Side-Chain Edits in an Antibody Fv Against an Amphi-Trp Domain Protein

The starting design is an antibody Fv, with chains VH and VL, that has no reliably predicted position on its target, an Amphi-Trp domain-containing protein from Bacillales.

Target: MSFIYKVLVSDMELLAAALSEVNVTVAVKSGAGVVEPGGPIRAYTPNSVRIRGLSYNRELHEFRVTLEWKEQN

Starting design: VH: QVQLVQSGAEVKKPGASVKVSCKASGYTFTSYQIHWVRQAPGQGLEWMGWISPGAGSTNYAQKVQGRVTMTADTSTSTAYMDLRSLRSDDTAVYYCARREGDAGLLVWGQGTTVTVSS VL: DIVMTQTPLSLSVTPGQPASISCKSSQSLVDDFGINLLYWYLQKPGQPPQLLIYEASKRFSGVPDRFSGSGSGTDFTLKISRVEAEDVGIYYCMQALPSPYTFGQGTKVEIK

The two are predicted to dock like this:
């Protein structure tokens, strides 16, 4: 029912997500919402992450990986 | 196969509104942005904005900001573009297109002709 | 908004001869990864646009190799090495830096 997500911050986290080709969702940090519904990380630099042919500034955006989660009843 | 099928032609009077639909099939609807692009008769292409279905996040071209609302119904895999306060210069073919990875706007709907005349 | 300027706006070509279309942007289209976010589309009569070239120089799958894109930064070119009857239509460049996307005015290519 509910999903939680992990925010990818460090180069190690971005590398791990890129290598696993996990779906990464991009949201604007200012609370304007999701701007990239999802795709694998194709590259990153100290300043940016490339997903689906676009570059997202790491200071302005939040990179999210949905964790599988089962609600216990 | 990925497909976008749009609603039929519309004829409207100035001041009215139009809502164009774009039904998606062959893929996970919530995984891709839907963009809207229009083309006035004999003119070039003009980008209007996008929606991220599921989250409902939108981004509108400045020229139509305040007059356009883009929505999506995930239960029917259908995107909508609602344009209000229509003017004669809104007469155009309106396209929906799916944002594809590196390939940009790759899959396009067939277009919807909207005619605004008195 | 980034202004995209195409030249020429109209081009009449003898079959089998080359054609060249210029697209200039008001700002650099290079992203942080050194990639030019510039696309070329062909719109045949009565059809929606179809992708030819993405990222300035990459041909989309199934696009004939007579089409090539080049350029970087603000100056881009689409070349057709030998124009065929099926190449008739209006060619558009588009930039896809994060919103808004903008298109050139279009270049109508005709066979004479």
């Amino acid at each position: 029912m509910s999903f939680i997500y992990k925010v990818l911050v460090s180069d190690m986290e971005l590398l791990a997500a890129a290598l696993s080709e996990v779906n990464v969702t991009v949201a604007v940090k200012s609370g304007a919402g999701v701007v990239e519904p999802g795709g694998p990380i194709r590259a990153y630099t100290p300043n940016s992450v490339r997903i689906r042919g676009l570059s997202y500034n790491r200071e302005l955006h939040e990179f999210r990986v949905t964790l599988e989660w089962k609600e216990q009843n | 196969q990925v497909q976008l099928v749009q609603s039929g032609a519309e004829v409207k009077k100035p001041g009215a509104s139009v809502k164009v639909s774009c039904k998606a099939s062959g893929y996970t609807f919530t995984s891709y942005q839907i963009h809207w692009v229009r083309q006035a008769p004999g003119q070039g292409l003009e980008w209007m904005g996008w929606i991220s279905p599921g989250a409902g996040s939108t981004n509108y071209a400045q020229k139509v900001q305040g007059r356009v609302t883009m929505t999506a119904d995930t239960s029917t895999s259908t995107a909508y573009m609602d344009l209000r306060s229509l003017r004669s210069d809104d007469t155009a073919v309106y396209y929906c297109a799916r944002r594809e990875g590196d390939a940009g706007l790759l899959v396009w709907g067939q277009g919807t002709t909207v005619t605004v005349s008195s | 908004d980034i202004v995209m300027t195409q030249t020429p706006l109209s081009l009449s070509v003898t079959p089998g001869q080359p054609a060249s279309i210029s697209c200039k942007s008001s700002q650099s289209l290079v992203d942080d990864f050194g990639i030019n976010l510039l696309y070329w589309y062909l719109q045949k009569p009565g059809q929606p646009p179809q992708l030819l070239i993405y990222e300035a120089s990459k041909r989309f799958s199934g696009v004939p190799d007579r089409f090539s894109g080049s350029g970087s930064g603000t100056d881009f070119t689409l070349k057709i090495s030998r124009v065929e009857a099926e190449d008739v239509g209006i060619y558009y460049c588009m930039q896809a830096l994060p919103s808004p996307y903008t298109f050139g005015q279009g270049t109508k290519v005709e066979i004479k």

All structures and binding outcomes here are predictions, with no experimental measurement behind them. Residues are numbered sequentially along each chain, not by an antibody scheme. Each step edits the template, meaning the best design so far.

Step 1. With VH A55V, the predicted affinity of the binder for the target falls. The edit replaces a methyl side chain in CDR-H2 with a bulkier, branched one. Neither version settles into a dependable pose, so contacts cannot explain the loss. The starting design remains the template.

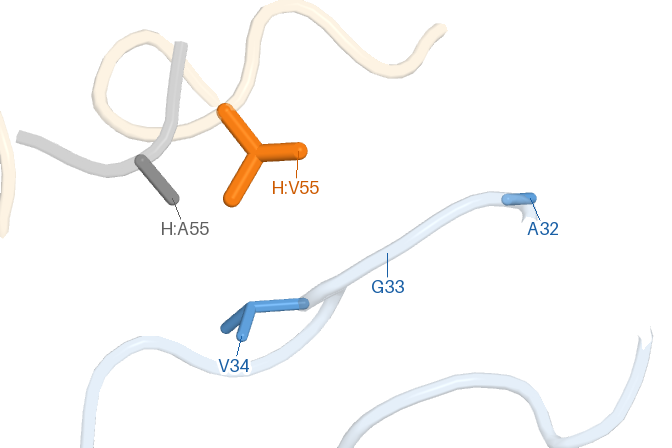
VH A55V is shown with target Ala32, Gly33 and Val34, the old side chain in gray, the new in orange and the target residues in blue. Dashes in these pictures mark polar contacts in a single prediction; a bond that most other predictions lack is treated as absent in the text.

Step 2. The VL I35E/L37Y change seems to hurt predicted binding. Two aliphatic residues of CDR-L1 give way to an acid and a large aromatic. The placement of the Fv stays uncertain, and the loss cannot be assigned to either edit. Neither is kept.

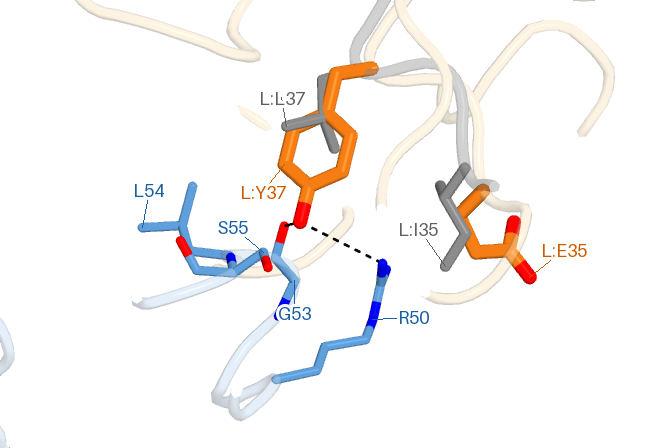
VL I35E/L37Y is shown with target Arg50, Gly53, Leu54 and Ser55.

Step 3. The effect of VH S31F/D102E on predicted binding, judged against the template, is an improvement. The Fv now takes a definite pose. In CDR-H1, VH Phe31 rests against target Pro37 and makes a backbone hydrogen bond to target Arg52. In CDR-H3, VH Glu102 forms a salt bridge with target Arg50. Added nonpolar surface and the longer reach of glutamate could each contribute, but their effects are not separated. Both edits enter the template.

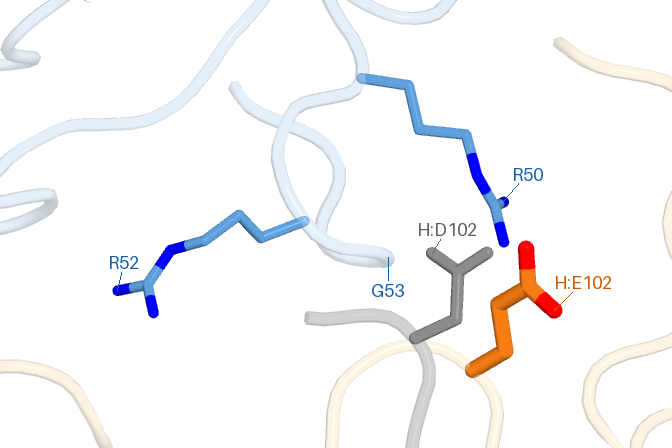
VH D102E is shown with target Arg50, Arg52 and Gly53.

Step 4. In summary, VH F31Y is predicted to be a neutral change. Tyrosine keeps the backbone hydrogen bond to target Arg52 but loses the packing against Pro37, which suggests that this ring contact matters little. The template retains phenylalanine.

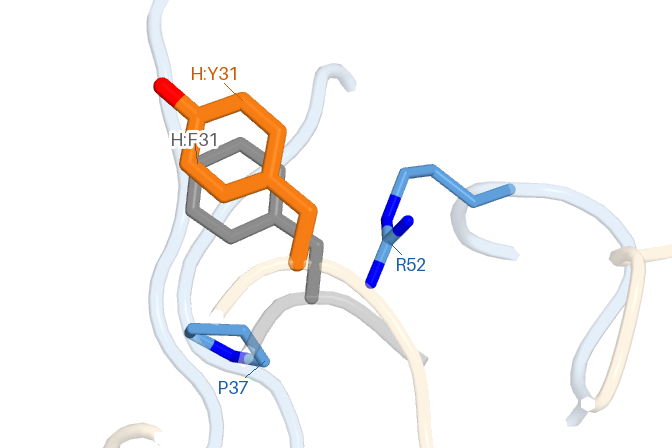
VH F31Y is shown with target Pro37 and Arg52.

Step 5. The VL F33E variant is predicted to bind far worse and is dropped. In the template, this CDR-L1 phenylalanine lies across the target's strands, touching Ala43, Tyr44, Thr45, Ser48, Val49 and Arg50. With glutamate, no reliable pose remains. A carboxylate probably cannot replace the broad surface of the ring, even with an arginine nearby.

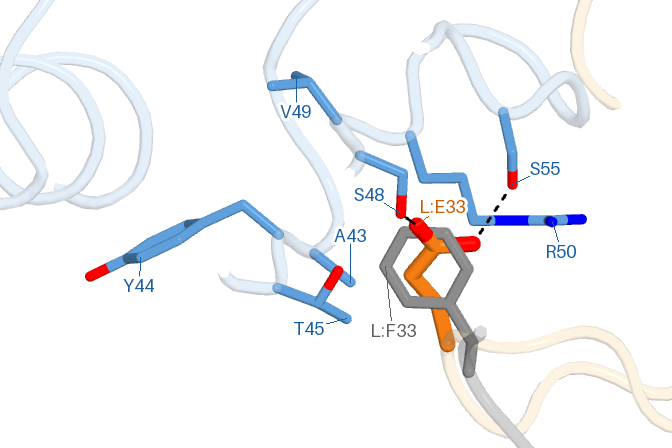
VL F33E is shown with target Ala43, Tyr44, Thr45, Ser48, Val49, Arg50 and Ser55.

Step 6. With VH Q33T, the computed affinity falls sharply, and the pose becomes uncertain. VH Gln33, in CDR-H1, has no persistent contact with the target in this template, so direct contacts do not account for the result. Glutamine stays.

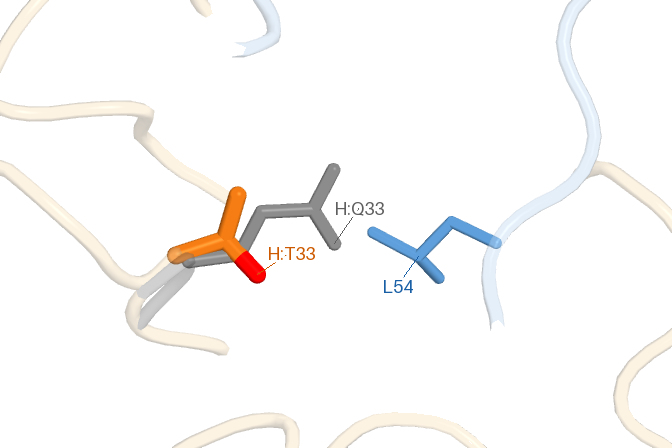
VH Q33T, laid onto the template's pose, is shown with target Leu54.

Step 7. The VL I35E change, now made alone, seems to hurt predicted binding badly. The isoleucine only grazes target Arg50. Glutamate might be expected to pair with that arginine, yet the Fv loses its defined placement. One inference is that this part of CDR-L1 needs nonpolar surface more than another negative charge. The edit is discarded.

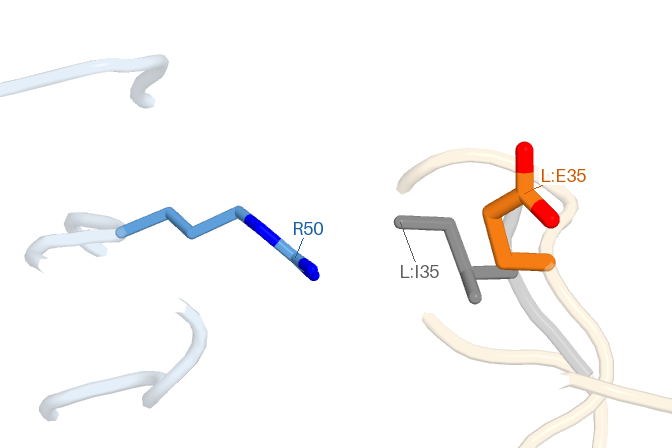
VL I35E, laid onto the template's pose, is shown with target Arg50.

Step 8. The effect of VH Y32F/S52G on modelled binding is a large reduction. In the template, VH Tyr32 brushes target Arg52, and VH Ser52, in CDR-H2, lightly meets target Val34 and Val35. The variant has no settled pose. Each edit removes a hydroxyl, and glycine may also loosen its loop, but either could be responsible. The template stands.

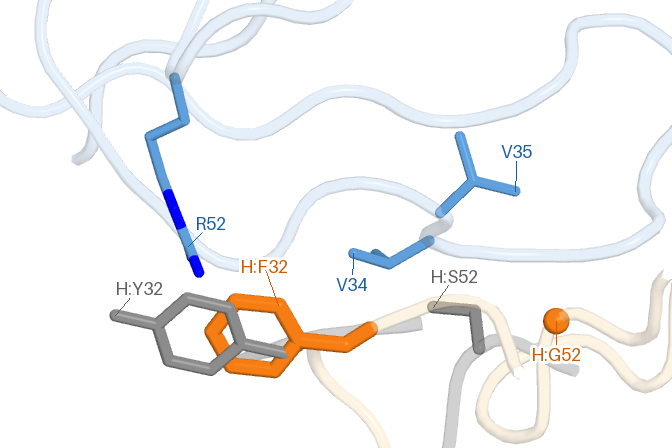
VH Y32F/S52G is shown with target Val34, Val35 and Arg52.

Step 9. For VH A55T, the prediction amounts to a large setback. The alanine sits against target Val34, and with threonine the complex is no longer well defined. Threonine branches at the beta carbon, as does the valine of step 1, so both results suggest too little room for a branched side chain. Alanine is retained.

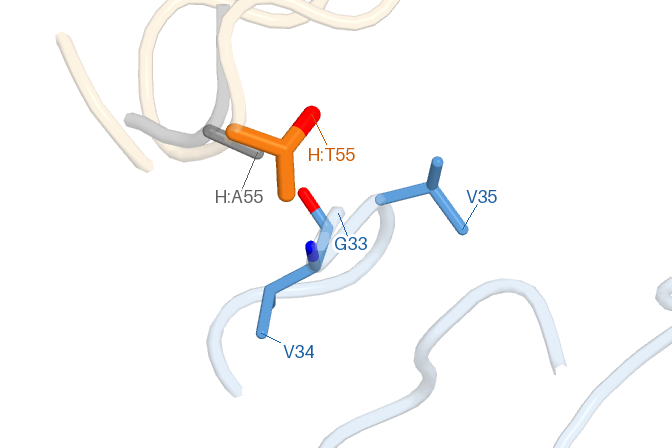
VH A55T, laid onto the template's pose, is shown with target Gly33, Val34 and Val35.

Step 10. The VH F31N/E102D variant is expected to bind far worse and is set aside. It removes the ring that meets target Pro37 and shortens the acid that pairs with target Arg50, leaving no dependable pose. This mirrors step 3, again without showing which position matters more.

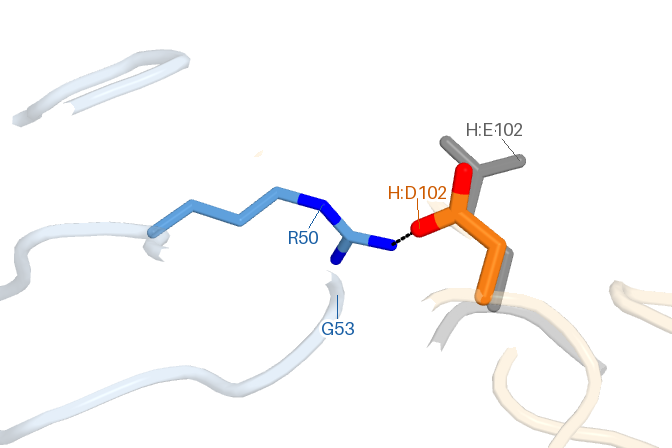
VH E102D is shown with target Arg50 and Gly53.

Step 11. With VH S52T/R99K, the predicted affinity falls. In the template, VH Ser52 skims target Val34 and Val35, while VH Arg99, in CDR-H3, lies against target Leu54. Both edits look conservative, yet the pose becomes uncertain. Lysine keeps the charge but lacks the flat guanidinium group, and threonine adds a methyl; the cost could come from either. Neither is carried forward.

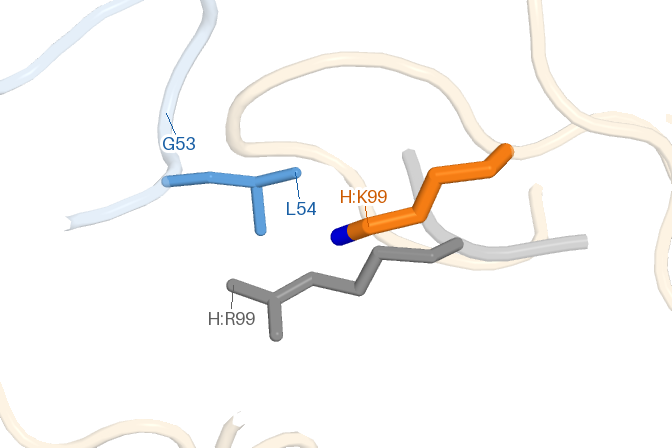
VH R99K is shown with target Gly53 and Leu54.

Step 12. The VH S52V change seems to help greatly in the prediction. Where serine made only glancing contact, valine packs against target Val34, Val35 and Pro37, plausibly because a wholly nonpolar side chain suits this hydrophobic loop. Its neighbors engage too: VH Gln33 hydrogen-bonds to the backbone of target Val35, VH Trp50 packs against that same valine, and VH Ser57 meets target Gly33. VH Phe31 gives up its contact with target Pro37. The edit joins the template.

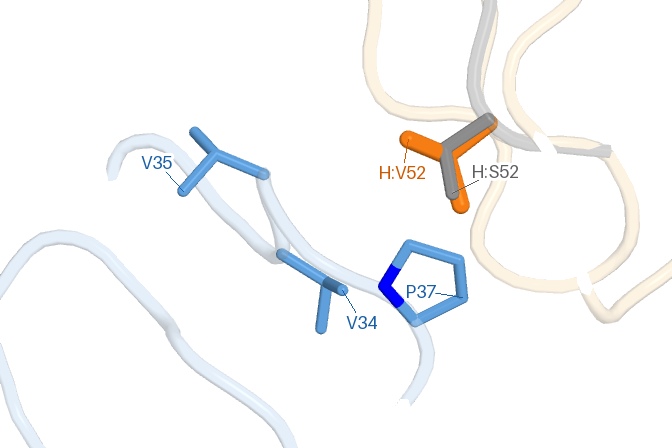
VH S52V is shown with target Val34, Val35 and Pro37, the old binder laid onto the new pose.

Step 13. The effect of VL I35F on computed binding, judged against the template, is an improvement. Isoleucine by now packs against target Arg50, and phenylalanine keeps the same partner. The gain may lie in the quality of the contact, since an aromatic ring offers arginine a flat face and a possible cation–pi interaction. The edit is carried forward.

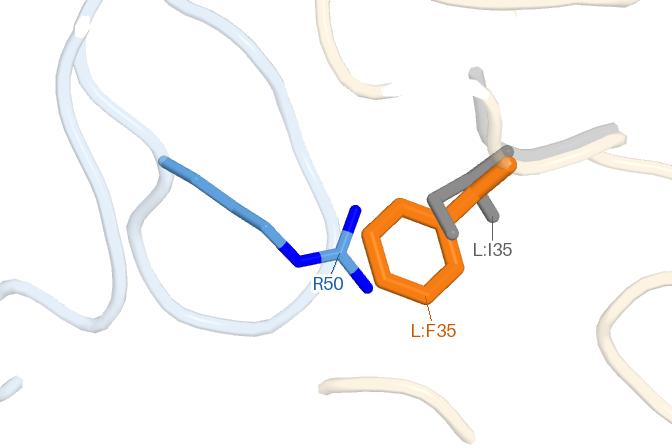
VL I35F is shown with target Arg50.

Step 14. In sum, VL F35L is a large predicted setback. Leucine still touches target Arg50, while across the interface VH Ser57 loses its packing against target Gly33. Because leucine is also hydrophobic, the result suggests that the shape or aromatic character of the ring is what counts. Phenylalanine stays.

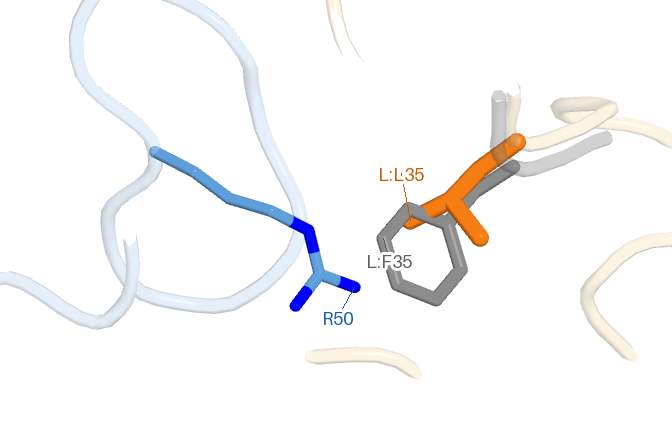
VL F35L is shown with target Arg50.

Step 15. The VH S57I/VL E55D variant is predicted to bind far worse and is dropped. VH Ser57, in CDR-H2, touches target Gly33 and hydrogen-bonds to the backbone of Val34; isoleucine touches target Ala32 and Gly33 but loses that bond. In CDR-L2, VL Glu55 forms a salt bridge with target Arg50, whereas the shorter aspartate makes no lasting contact. VH Gln33 and Trp50 also let go of target Val35, and VH Val52 of target Val34. VH Phe31 regains target Pro37 and VH Glu102 regains its salt bridge to target Arg50, evidently without compensating. This step alone cannot divide the loss between the edits.

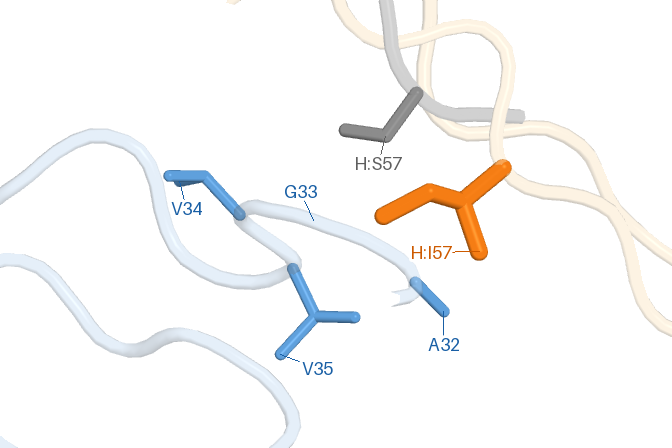
VH S57I is shown with target Ala32, Gly33, Val34 and Val35.

Step 16. With VL F35Q, the modelled affinity falls steeply. Glutamine lies against target Arg50 as phenylalanine does, so the contact partner alone does not explain the difference. Taken with the isoleucine, leucine and glutamate variants, the result supports a preference for an aromatic ring here. The template is unchanged.

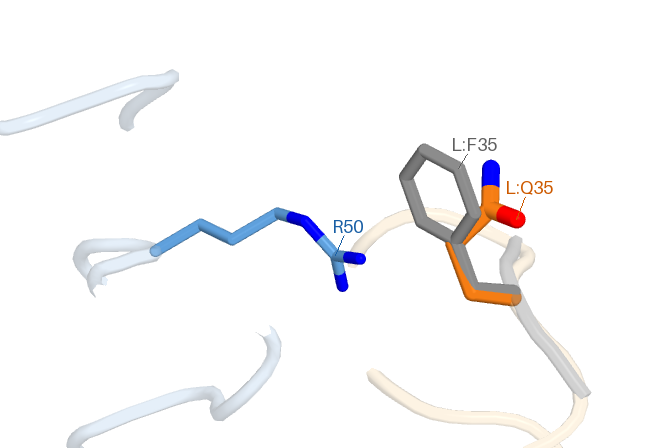
VL F35Q is shown with target Arg50.

Step 17. The VH S57I change, made on its own, seems to hurt predicted binding severely. Isoleucine spreads over target Ala32, Gly33, Val34 and Val35, but the serine's hydrogen bond to the Val34 backbone is gone, and VH Val52 loses its contact with that residue. Wider packing apparently cannot replace a small, well-placed hydroxyl, and serine is kept. This edit suffices for a loss like that of step 15, leaving the cost of VL E55D unknown.

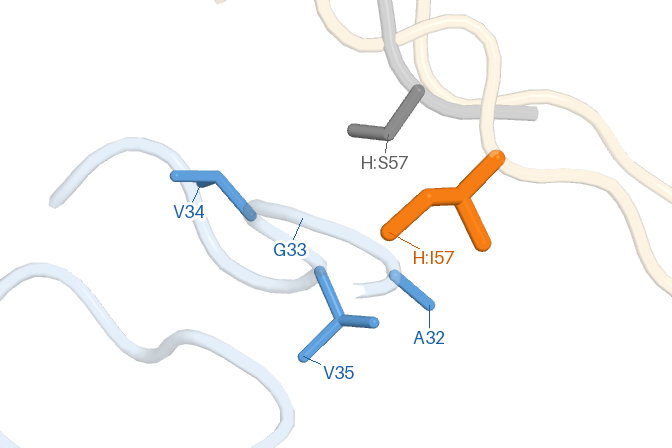
VH S57I is shown with target Ala32, Gly33, Val34 and Val35.

Step 18. The effect of VL L37Y on predicted binding, relative to the template, is a reduction. This CDR-L1 leucine scarcely reaches target Gly53 and Leu54. Tyrosine packs against Leu54 and hydrogen-bonds to target Arg50 and Ser55, including the Ser55 backbone, and VL Asp31 also gains a hydrogen bond to that serine. However, VH Arg99 loses its bond to the backbone of target Arg52. That loss, or the cost of stripping water from polar groups, may outweigh the new contacts. Leucine remains.

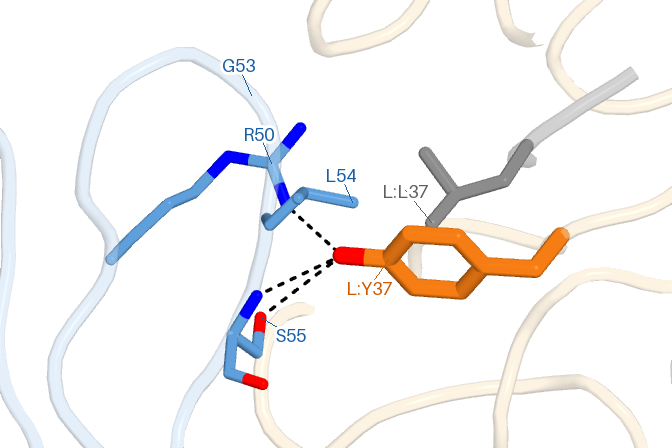
VL L37Y is shown with target Arg50, Gly53, Leu54 and Ser55.

The best design of the series is the template from step 13, carrying VH S31F/S52V/D102E and VL I35F. It is predicted to bind far better than the starting design, with a confidently modelled interface.

Final design: VH: QVQLVQSGAEVKKPGASVKVSCKASGYTFTFYQIHWVRQAPGQGLEWMGWIVPGAGSTNYAQKVQGRVTMTADTSTSTAYMDLRSLRSDDTAVYYCARREGEAGLLVWGQGTTVTVSS VL: DIVMTQTPLSLSVTPGQPASISCKSSQSLVDDFGFNLLYWYLQKPGQPPQLLIYEASKRFSGVPDRFSGSGSGTDFTLKISRVEAEDVGIYYCMQALPSPYTFGQGTKVEIK

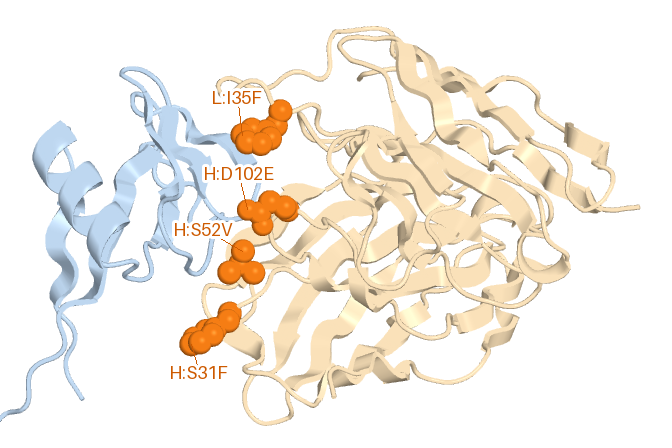
The whole final complex is shown with the target in pale blue, the binder in pale orange and the side chains that differ from the start as orange spheres.

The predictions favor a binder that holds two regions of this target. Along the target loop from Gly33 to Pro37, they favor nonpolar packing from VH Val52 and Trp50, a small alanine at VH 55, and hydrogen bonds to the target backbone from VH Gln33 and Ser57. On the target's strands, they favor aromatic rings: VL Phe33 across the surface around Tyr44 and Val49, and VL Phe35 against Arg50. VL Asp31 and Glu55 form salt bridges with that arginine, and VL Asp32 hydrogen-bonds to target Ser48.

Linking the two regions, VH Arg99 pairs with target Glu36, bonds to the backbone of Arg52 and rests against Leu54. VH Phe31 and Tyr32 also meet target Arg52, and VH Glu102 ends up against target Gly53. VH Phe31 and Glu102 are supported only as a pair, and tyrosine serves about as well at VH 31 in the template where it is tried.

The predictions disfavor branched side chains at VH 55 and 57, threonine at VH 33, glutamate at VL 33 or 35, leucine or glutamine in place of the ring at VL 35, and tyrosine at VL 37. On this target they favor close nonpolar fit and intact hydrogen bonds to the backbone over added charge or contacts gained through bulk alone.